Mutating a nanobody against Pseudomonas serralysin

The target was serralysin from Pseudomonas, with this sequence: MFSVWDGGGNDTLDFSGFTQNQKINLTATSFSDVGGLVGNVSIAKGVTIENAFGGSGNDLIIGNQVANTIKGGAGNDLIYGGGGADQLWGGAGSDTFVYGASSDSKPGAADKIFDFTSGSDKIDLSGITKGAGVTFVNAFTGHAGDAVLTYASGTNLGTLAVDFSGHGVADFLVTTVGQAAASDIVA

The starting nanobody, numbered sequentially rather than by an antibody scheme: DVQLVESGGGLVQPGGSLRLSCAASGRTDSLYVMGWFRQAPGKEREFIGAILLAISFPYYAVSEKGRFTISRDNSKNTLYLQMNSLRPEDTAVYYCAALNDFLGLYEAEYYDYWGQGTLVTVSS

Predicted complex (target, then binder):
């Protein structure tokens, strides 16, 4: 078992050299499963680590409350960025980006997914919707759960904007490099 | 190893509610997911929902349309299924299951540990 201590700065847990399925948890006092071992890496109380890189296995990567850079690597990864405006790469494989609260990716502090592949990758909002779904619309109607997908082919940039509160404006926003389709959204 | 024990099943009228519990014991520190399945007579086991334990992130079958809620208690060794607006077609044996992986969480064949089930009957 290792404990991670840090004197500040922008710090990375880089486990990209492993082929085993891993759990990489950036929250303070948490435990990670690295290199095929269980609970062998921890983060000391009061330490903030900003970045995590998975390997070629199927990785679970859990961010914290600050802006994180997370790279899943190869394999089918599940990425929870947490709070903060995160920079996310799924890498090769079928990857899922999960959101537990609208504030995890909000306008003004939105996550960006840099390698989104439609039909393969997913954005999972079920932690917010609790299975109630969203309604895809061209413009918000003031009903809770309205979702707008946009895509600009010239820049290859997309957005998913959702009005969870029903106030007629987005309170959730994530941007993608690559087009996300409605079938890529789990809600 | 891991043992799962369901409770809370019973007879309820249409429109009623039930709360099922699943107590987990043994080597639970290796578990990634706990979930709920049900099996009506003559049917395959059906996914209801699951929770990713590390962040309490719930997954739900789309067909339930918000009628069911999955949660954990303060001990984090007990999983709950709150079922509201129950219908006769919800009559089934309800199973708790656990998985030491996050892939395959929607598919019964990937779950490593299963409880014995608790019967829910919805009829007038």
């Amino acid at each position: 078992m290792f404990s991670v201590w840090d004197g500040g700065g922008n710090d990375t847990l880089d486990f990209s050299g492993f082929t085993q399925n891993q759990k990489i948890n950036l929250t303070a006092t948490s435990f990670s499963d690295v290199g095929g071992l269980v609970g062998n890496v921890s983060i000391a109380k009061g330490v903030t680590i900003e970045n995590a890189f998975g390997g070629s296995g199927n990785d679970l990567i859990i961010g914290n409350q600050v802006a994180n850079t997370i790279k899943g690597g190869a394999g089918n990864d599940l990425i929870y960025g947490g709070g903060g405006a995160d920079q996310l790469w799924g890498g090769a494989g079928s990857d899922t980006f999960v959101y537990g609260a609208s504030s995890d990716s909000k306008p003004g502090a939105a996550d960006k997914i840099f390698d989104f592949t439609s039909g393969s990758d997913k954005i999972d909002l079920s932690g917010i919707t609790k299975g109630a779904g969203v309604t895809f619309v061209n413009a918000f109607t003031g009903h809770a759960g309205d979702a707008v997908l946009t895509y600009a082919s010239g820049t290859n940039l997309g957005t998913l904007a959702v009005d969870f509160s029903g106030h007629g404006v987005a309170d959730f926003l994530v941007t993608t490099v690559g087009q996300a389709a409605a079938s890529d959204i789990v809600a | 190893d891991v043992q799962l024990v369901e409770s809370g099943g019973g007879l309820v009228q249409p429109g009623g509610s039930l709360r099922l519990s699943c107590a987990a014991s043994g080597r639970t520190d290796s578990l990634y997911v706990m979930g709920w399945f049900r099996q009506a007579p003559g049917k395959e086991r059906e996914f209801i929902g699951a929770i990713l334990l590390a962040i309490s992130f719930p997954y739900y079958a789309v067909s339930e349309k918000g009628r069911f809620t999955i949660s954990r208690d303060n001990s984090k060794n007990t999983l709950y299924l709150q079922m509201n607006s129950l219908r006769p077609e919800d009559t089934a044996v309800y199973y708790c299951a656990a998985l030491n992986d996050f892939l395959g969480l929607y598919e019964a064949e990937y779950y490593d540990y299963w409880g014995q089930g608790t019967l829910v009957t919805v009829s007038s």

Every structure and outcome described here was computed, and none was measured in a binding experiment.

Round 1 changed the binder's Tyr32 to Glu, Ile55 to Glu and Phe57 to Arg, and predicted affinity was far lower. Tyr32, in CDR1, had rested on the target's Lys23 and Leu60. In CDR2, Ile55 had covered target Ile62 and Tyr80, and Phe57 a patch around target Val98. The variant could not be placed reliably, perhaps because three charges now faced largely nonpolar surfaces. The starting design remained the template, the best so far.

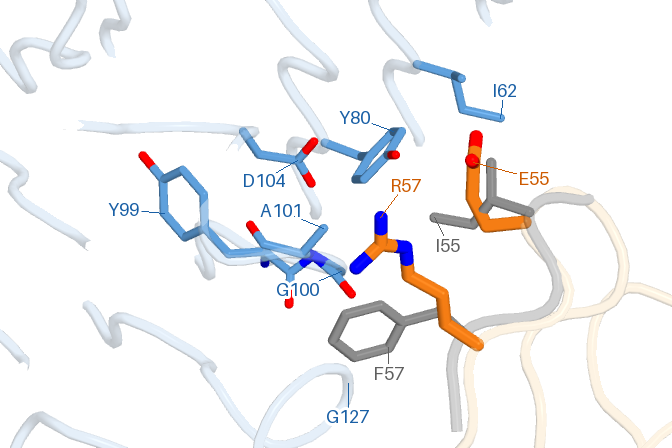
Phe57 to Arg and Ile55 to Glu, overlaid on the earlier pose near target Ile62, Tyr80 and Tyr99, with old side chains gray, new ones orange and target residues blue. Each close-up shows one of several predicted models, with close polar atoms joined by dashes; the text counts only contacts that most of the models share.

Round 2 tried Ala54 to Leu, Phe57 to Met and Pro58 to Leu, all in CDR2, and ranked far worse. Ala54 had only grazed target Ile62, while Pro58 had sat against target Gly127 and hydrogen-bonded through its backbone to target Ser126. Losing an aromatic ring and a rigid proline together may have unsettled the loop, but there was no dependable structure to show it.

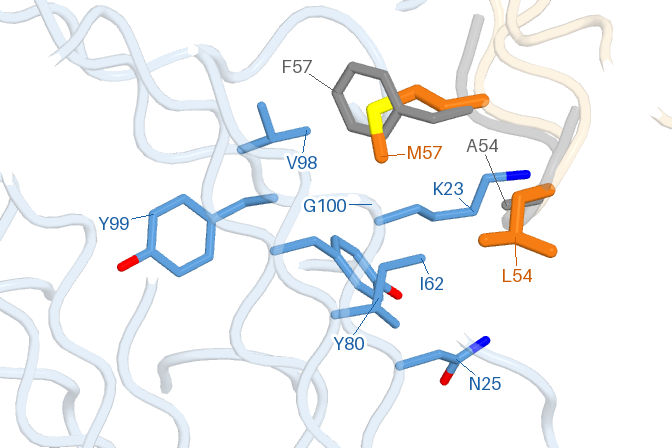
Phe57 to Met and Ala54 to Leu, with target Lys23, Ile62, Tyr80 and Val98.

In round 3, Leu52 to Gly, Pro58 to Val and Tyr106 to Lys were predicted to impair binding severely. Leu52 had touched the target's Leu60 and Leu78, a hydrophobic contact that glycine has no side chain to make. Tyr106, in CDR3, had merely brushed target Val186. The new binding position was uncertain, and the three effects could not be separated.

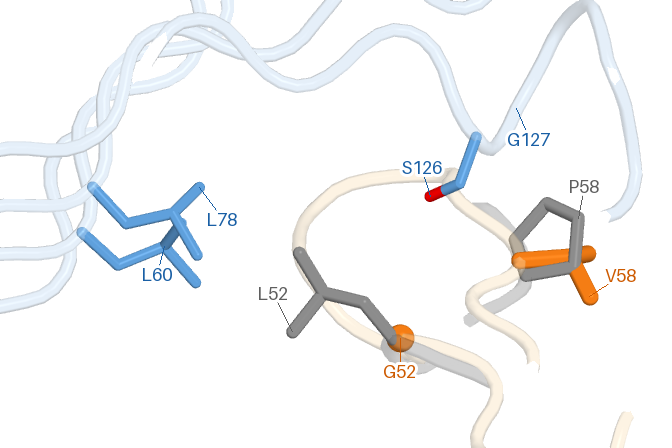
Pro58 to Val and Leu52 to Gly, overlaid on the earlier pose beside target Leu60, Leu78, Ser126 and Gly127.

Round 4 made one mutation, Phe57 to Tyr, and predicted affinity was higher. The ring kept its contacts with target Val98, Tyr99, Gly100, Asp124 and Gly127. Tyrosine added hydrogen bonds to the target's Asp124 side chain and to its backbone at Tyr99, Asp124, Ser126 and Gly127, so the hydroxyl appeared to suit the polar rim of this patch. This variant became the template.

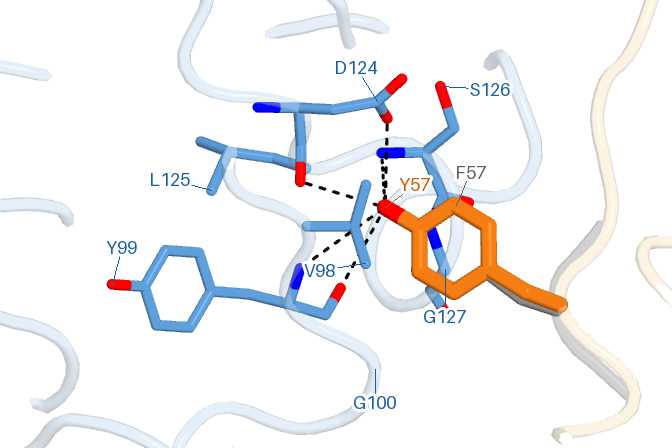
Phe57 to Tyr among target Val98, Tyr99, Asp124, Ser126 and Gly127.

Round 5 paired Ser56 to Asp in CDR2 with Tyr110 to Lys in CDR3, and the design ranked better. Neither position made a lasting contact with the target before or after. Nearby, the binder's Tyr59 began to lean on target Asp124 and hydrogen-bond to it, suggesting an indirect benefit. Both mutations were carried forward.

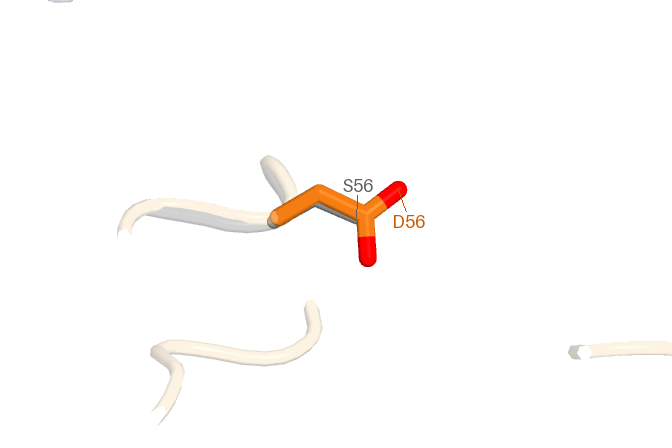
Ser56 to Asp, with no target residue close enough to be drawn.

Ile55 to Leu, Phe102 to His and Leu103 to Lys followed in round 6, giving much lower predicted affinity. In CDR3, Phe102 had lain across target Asn58, Asp59, Leu60, Asp77 and Leu78, with Leu103 against target Asn58 and Asn76. No trustworthy complex emerged. Making both CDR3 residues polar plausibly spoiled that packing, though the altered branching at position 55 may also have mattered.

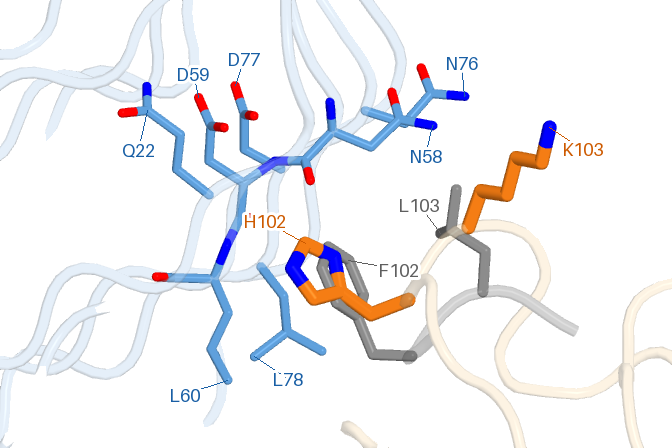
Phe102 to His and Leu103 to Lys, with target Asn58, Leu60, Asn76 and Leu78.

Round 7 changed Leu52 to Val alone and ranked worse. Leucine had reached both Leu60 and Leu78 on the target's strands, whereas valine only skimmed Leu60. Both side chains are hydrophobic, so the likely problem was valine's shorter reach.

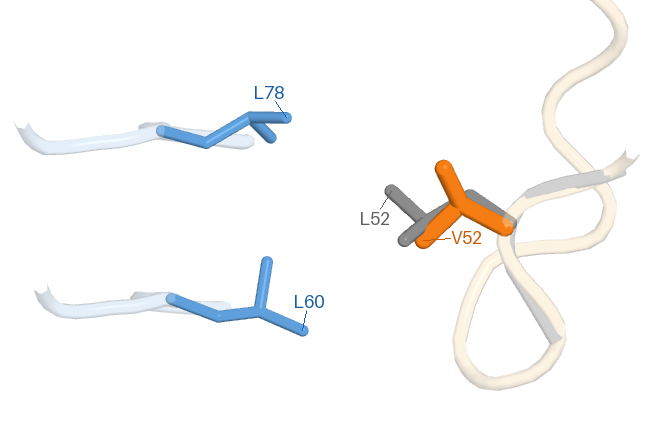
Leu52 to Val beside target Leu60 and Leu78.

In round 8, Tyr32 to Asp was predicted to impair binding. Aspartate formed a salt bridge with target Lys23, but gave up tyrosine's packing against target Lys23 and Leu60 and its hydrogen bond to target Asp33. The charge pair apparently did not repay those losses.

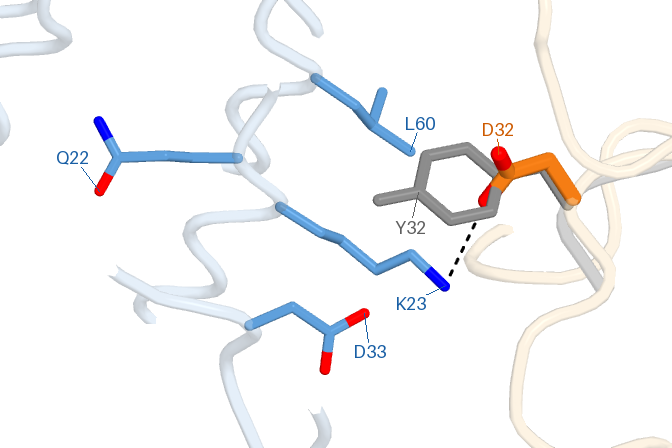
Tyr32 to Asp near target Lys23, Asp33 and Leu60.

Round 9 combined Ala54 to Ile, Tyr57 to Leu and Leu105 to Val, and was predicted to improve binding. Ile54 settled against target Lys23 and Ile62, which alanine had hardly reached. Leu57 lost tyrosine's hydrogen bonds and lay against target Tyr80 and Val98, while position 105 still had no stable contact.

Elsewhere, the binder's Tyr59 met target Val98, Tyr106 hydrogen-bonded to target Asp124, and the Tyr60 backbone bonded to target Ser126. Tyr32 lost its bond to target Asp33, and Leu52 and Pro58 parted from target Leu78 and Lys130, respectively. A better hydrophobic fit may have outweighed the losses, though no single mutation could be credited. All three entered the template.

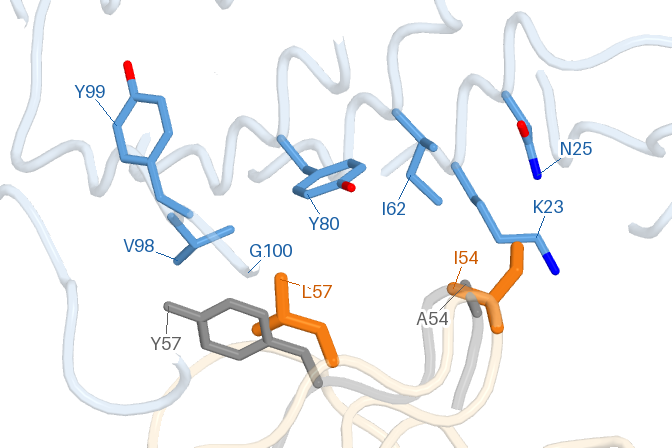
Tyr57 to Leu and Ala54 to Ile, with target Lys23, Ile62, Tyr80 and Val98.

Round 10, with Leu57 to Asp and Pro58 to Arg, ranked far worse. The original pair had presented nonpolar surfaces to target Tyr80, Val98 and Gly127. Charged groups are costly to pull out of water, which may be why the variant found no convincing position on the target.

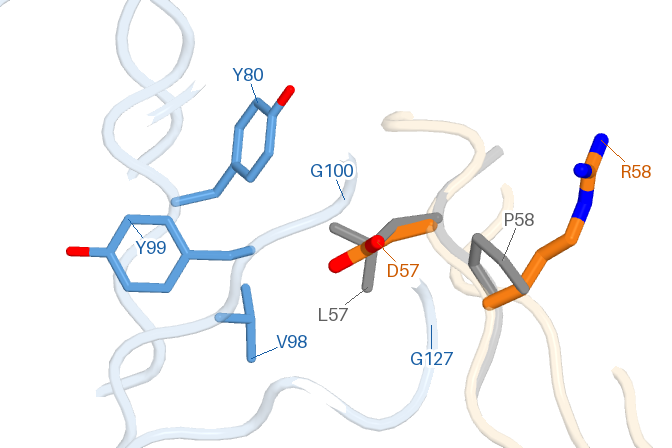
Leu57 to Asp and Pro58 to Arg, overlaid on the earlier pose near target Tyr80, Val98 and Gly127.

With Tyr59 to Glu and Phe102 to Ser in round 11, predicted affinity was far lower. Tyr59 had covered target Val98 and Asp124, and Phe102 the patch around target Leu60 and Leu78. The modelled complex was too uncertain to interpret, but neither replacement offered the broad face of an aromatic ring.

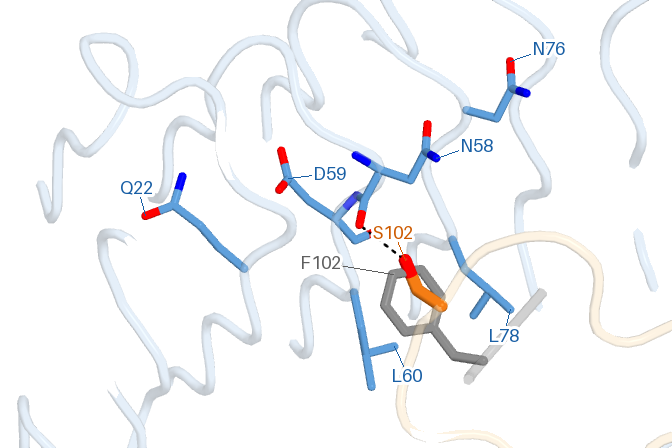
Phe102 to Ser near target Asn58, Asp59, Leu60 and Leu78.

Round 12 introduced Leu103 to Phe and Tyr106 to Arg, which were predicted to impair binding greatly. Phe103 kept leucine's contacts and added target Asp77 and Leu78. Tyr106 had hydrogen-bonded to target Asp124 and Ser126, and arginine kept the latter bond while forming a salt bridge with Asp124. These contacts looked favorable and did not explain the result.

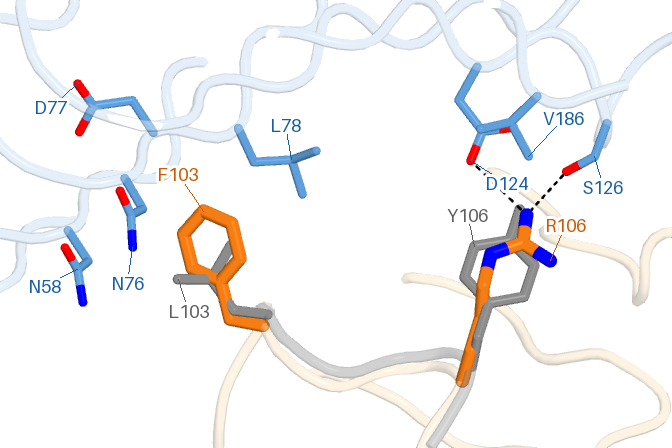
Leu103 to Phe and Tyr106 to Arg, with target Asn58, Asn76, Leu78, Asp124 and Ser126.

Tyr32 to Phe, Pro58 to Thr and Phe102 to Leu made up round 13, and the design ranked much worse. Tyr32 and Phe102 had both touched target Leu60, and Pro58 target Gly127. The variant had no reliable placement. Ring shape at 102 or backbone rigidity at 58 may have mattered, but neither was tested alone here.

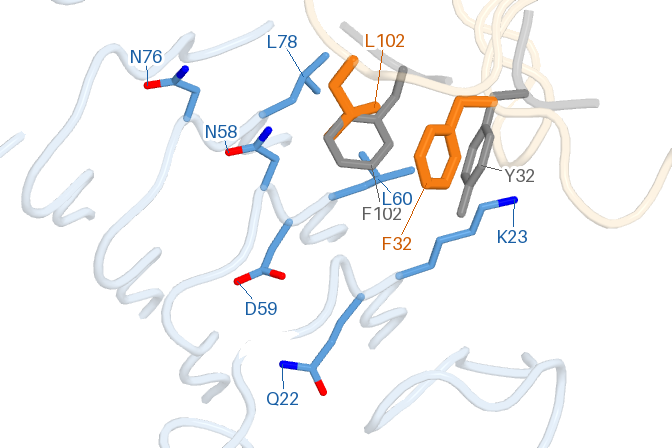
Phe102 to Leu and Tyr32 to Phe around target Lys23, Leu60 and Leu78.

Round 14 changed Leu57, Pro58 and Phe102 each to Gln, and predicted affinity was much lower. Gln57 kept target Val98 and bonded to the backbone of target Gly100, but lost target Tyr80. Gln58 scarcely reached target Gly127, and Gln102 exchanged the ring's packing for a hydrogen bond to target Asn21. The new polar bonds seemed a poor substitute for nonpolar contact.

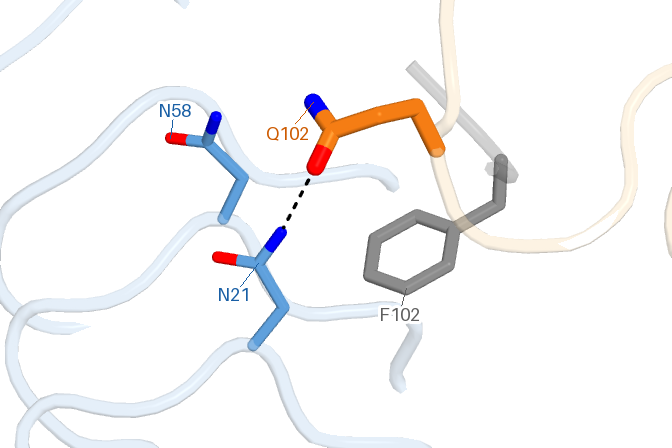
Phe102 to Gln near target Asn21 and Asn58, with the old binder overlaid on the new pose.

In round 15, Tyr32 to Trp, Leu57 to His and Phe102 to Tyr ranked far worse than the template. Trp32 added contact with target Lys23. His57 hydrogen-bonded to target Asp124 but left target Tyr80, and Tyr102 bonded to the backbone of target Asn58 but left target Leu78. The binder's Ile54 and Tyr59 also lost contacts, suggesting that the bulkier side chains disturbed the surrounding fit.

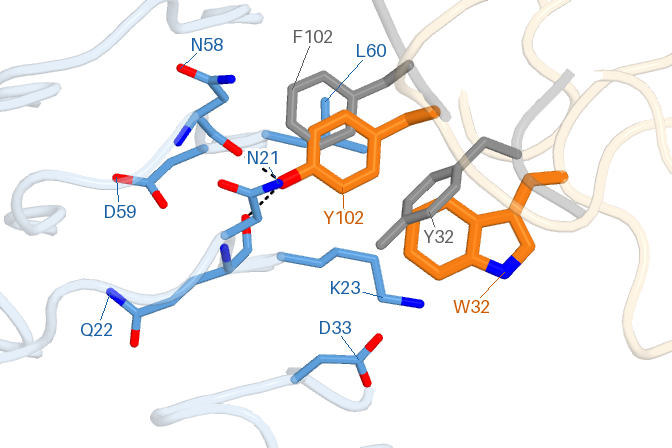
Phe102 to Tyr and Tyr32 to Trp, with target Lys23, Asp33, Asn58 and Leu60.

Round 16 tested Phe102 to His by itself, and it was predicted to impair binding sharply. Histidine touched the same target residues, Asn58, Asp59, Leu60 and Leu78, and added a hydrogen bond to the Asp59 backbone. The contacts alone did not account for the drop, although a polar ring may be less suited to lying against leucines.

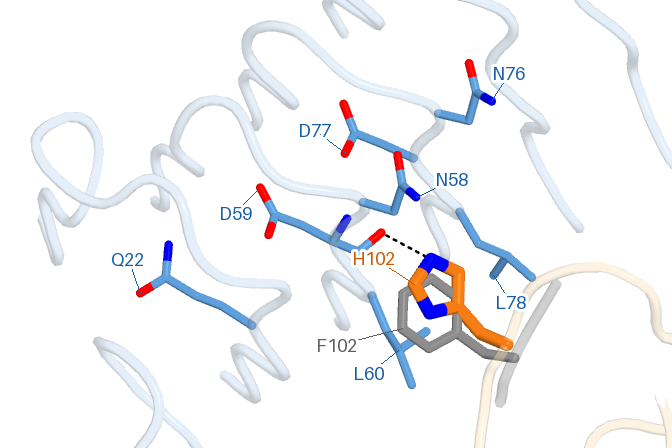
Phe102 to His among target Asn58, Asp59, Leu60 and Leu78.

Round 17 brought Tyr32 to Lys, Ile54 to Val and Tyr59 to Gly, with far lower predicted affinity. The old side chains had covered target Leu60, Lys23, Ile62, Val98 and Asp124, and the new arrangement could not be determined. Lost packing was a plausible cause, as was a positive charge near target Lys23.

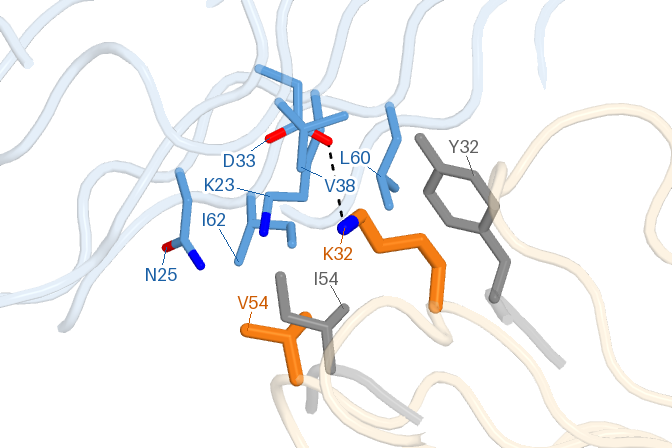
Ile54 to Val and Tyr32 to Lys near target Lys23, Asp33, Leu60 and Ile62.

In round 18, Tyr32 to Asp, Leu53 to Ala and Tyr106 to Arg left predicted affinity about the same, and the template was kept. Asp32 traded contact with target Leu60 for a salt bridge to target Lys23, Arg106 again paired with target Asp124, and position 53 held no consistent contact. Asp32 and Arg106 had each appeared in a poorer variant, so their effects may depend on the surrounding sequence.

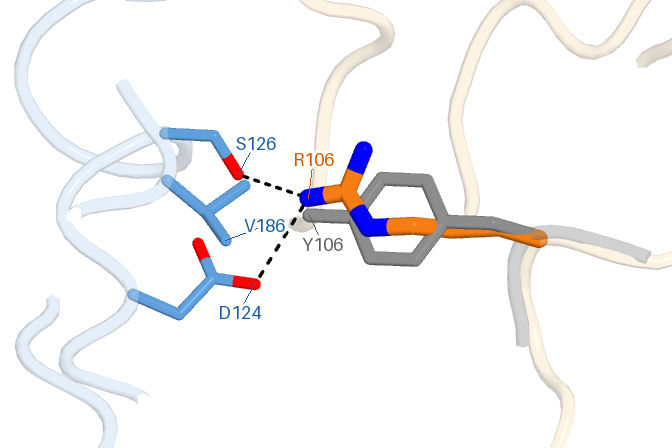
Tyr106 to Arg beside target Asp124, Ser126 and Val186.

The best design overall was the template from round 9, which ranked far better than the start: DVQLVESGGGLVQPGGSLRLSCAASGRTDSLYVMGWFRQAPGKEREFIGAILLIIDLPYYAVSEKGRFTISRDNSKNTLYLQMNSLRPEDTAVYYCAALNDFLGVYEAEKYDYWGQGTLVTVSS

It differed from the starting nanobody by Ala54 to Ile, Ser56 to Asp, Phe57 to Leu, Leu105 to Val and Tyr110 to Lys, and its interface was predicted with confidence.

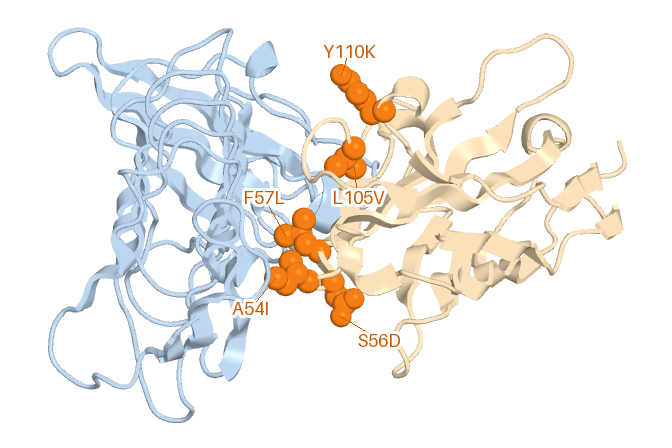
The whole final complex, with the target pale blue, the binder pale orange and side chains that differ from the start as orange spheres.

Against this target, the predictions favored hydrophobic side chains fitted to the exposed strands. In CDR2, that meant leucine rather than valine at 52 to reach target Leu60, isoleucines at 54 and 55 around target Ile62, and Leu57 on target Tyr80 and Val98. Tyrosine also suited position 57, where it beat phenylalanine. In CDR3, the clearest preference was for Phe102 over target Leu60 and Leu78, with Leu103 beside it on target Asn58 and Asn76.

Around that core, the favored binder had Tyr32 on target Leu60, Pro58 on target Gly127, and Tyr59, Tyr60 and Tyr106 along the target's Asp124 to Gly127 stretch. Every variant that replaced Pro58 or Tyr59, or put a charge at 55 or 57, ranked far worse, though always alongside other mutations. Above all, the predictions argued against giving up well-fitted nonpolar contact just to gain a hydrogen bond or salt bridge.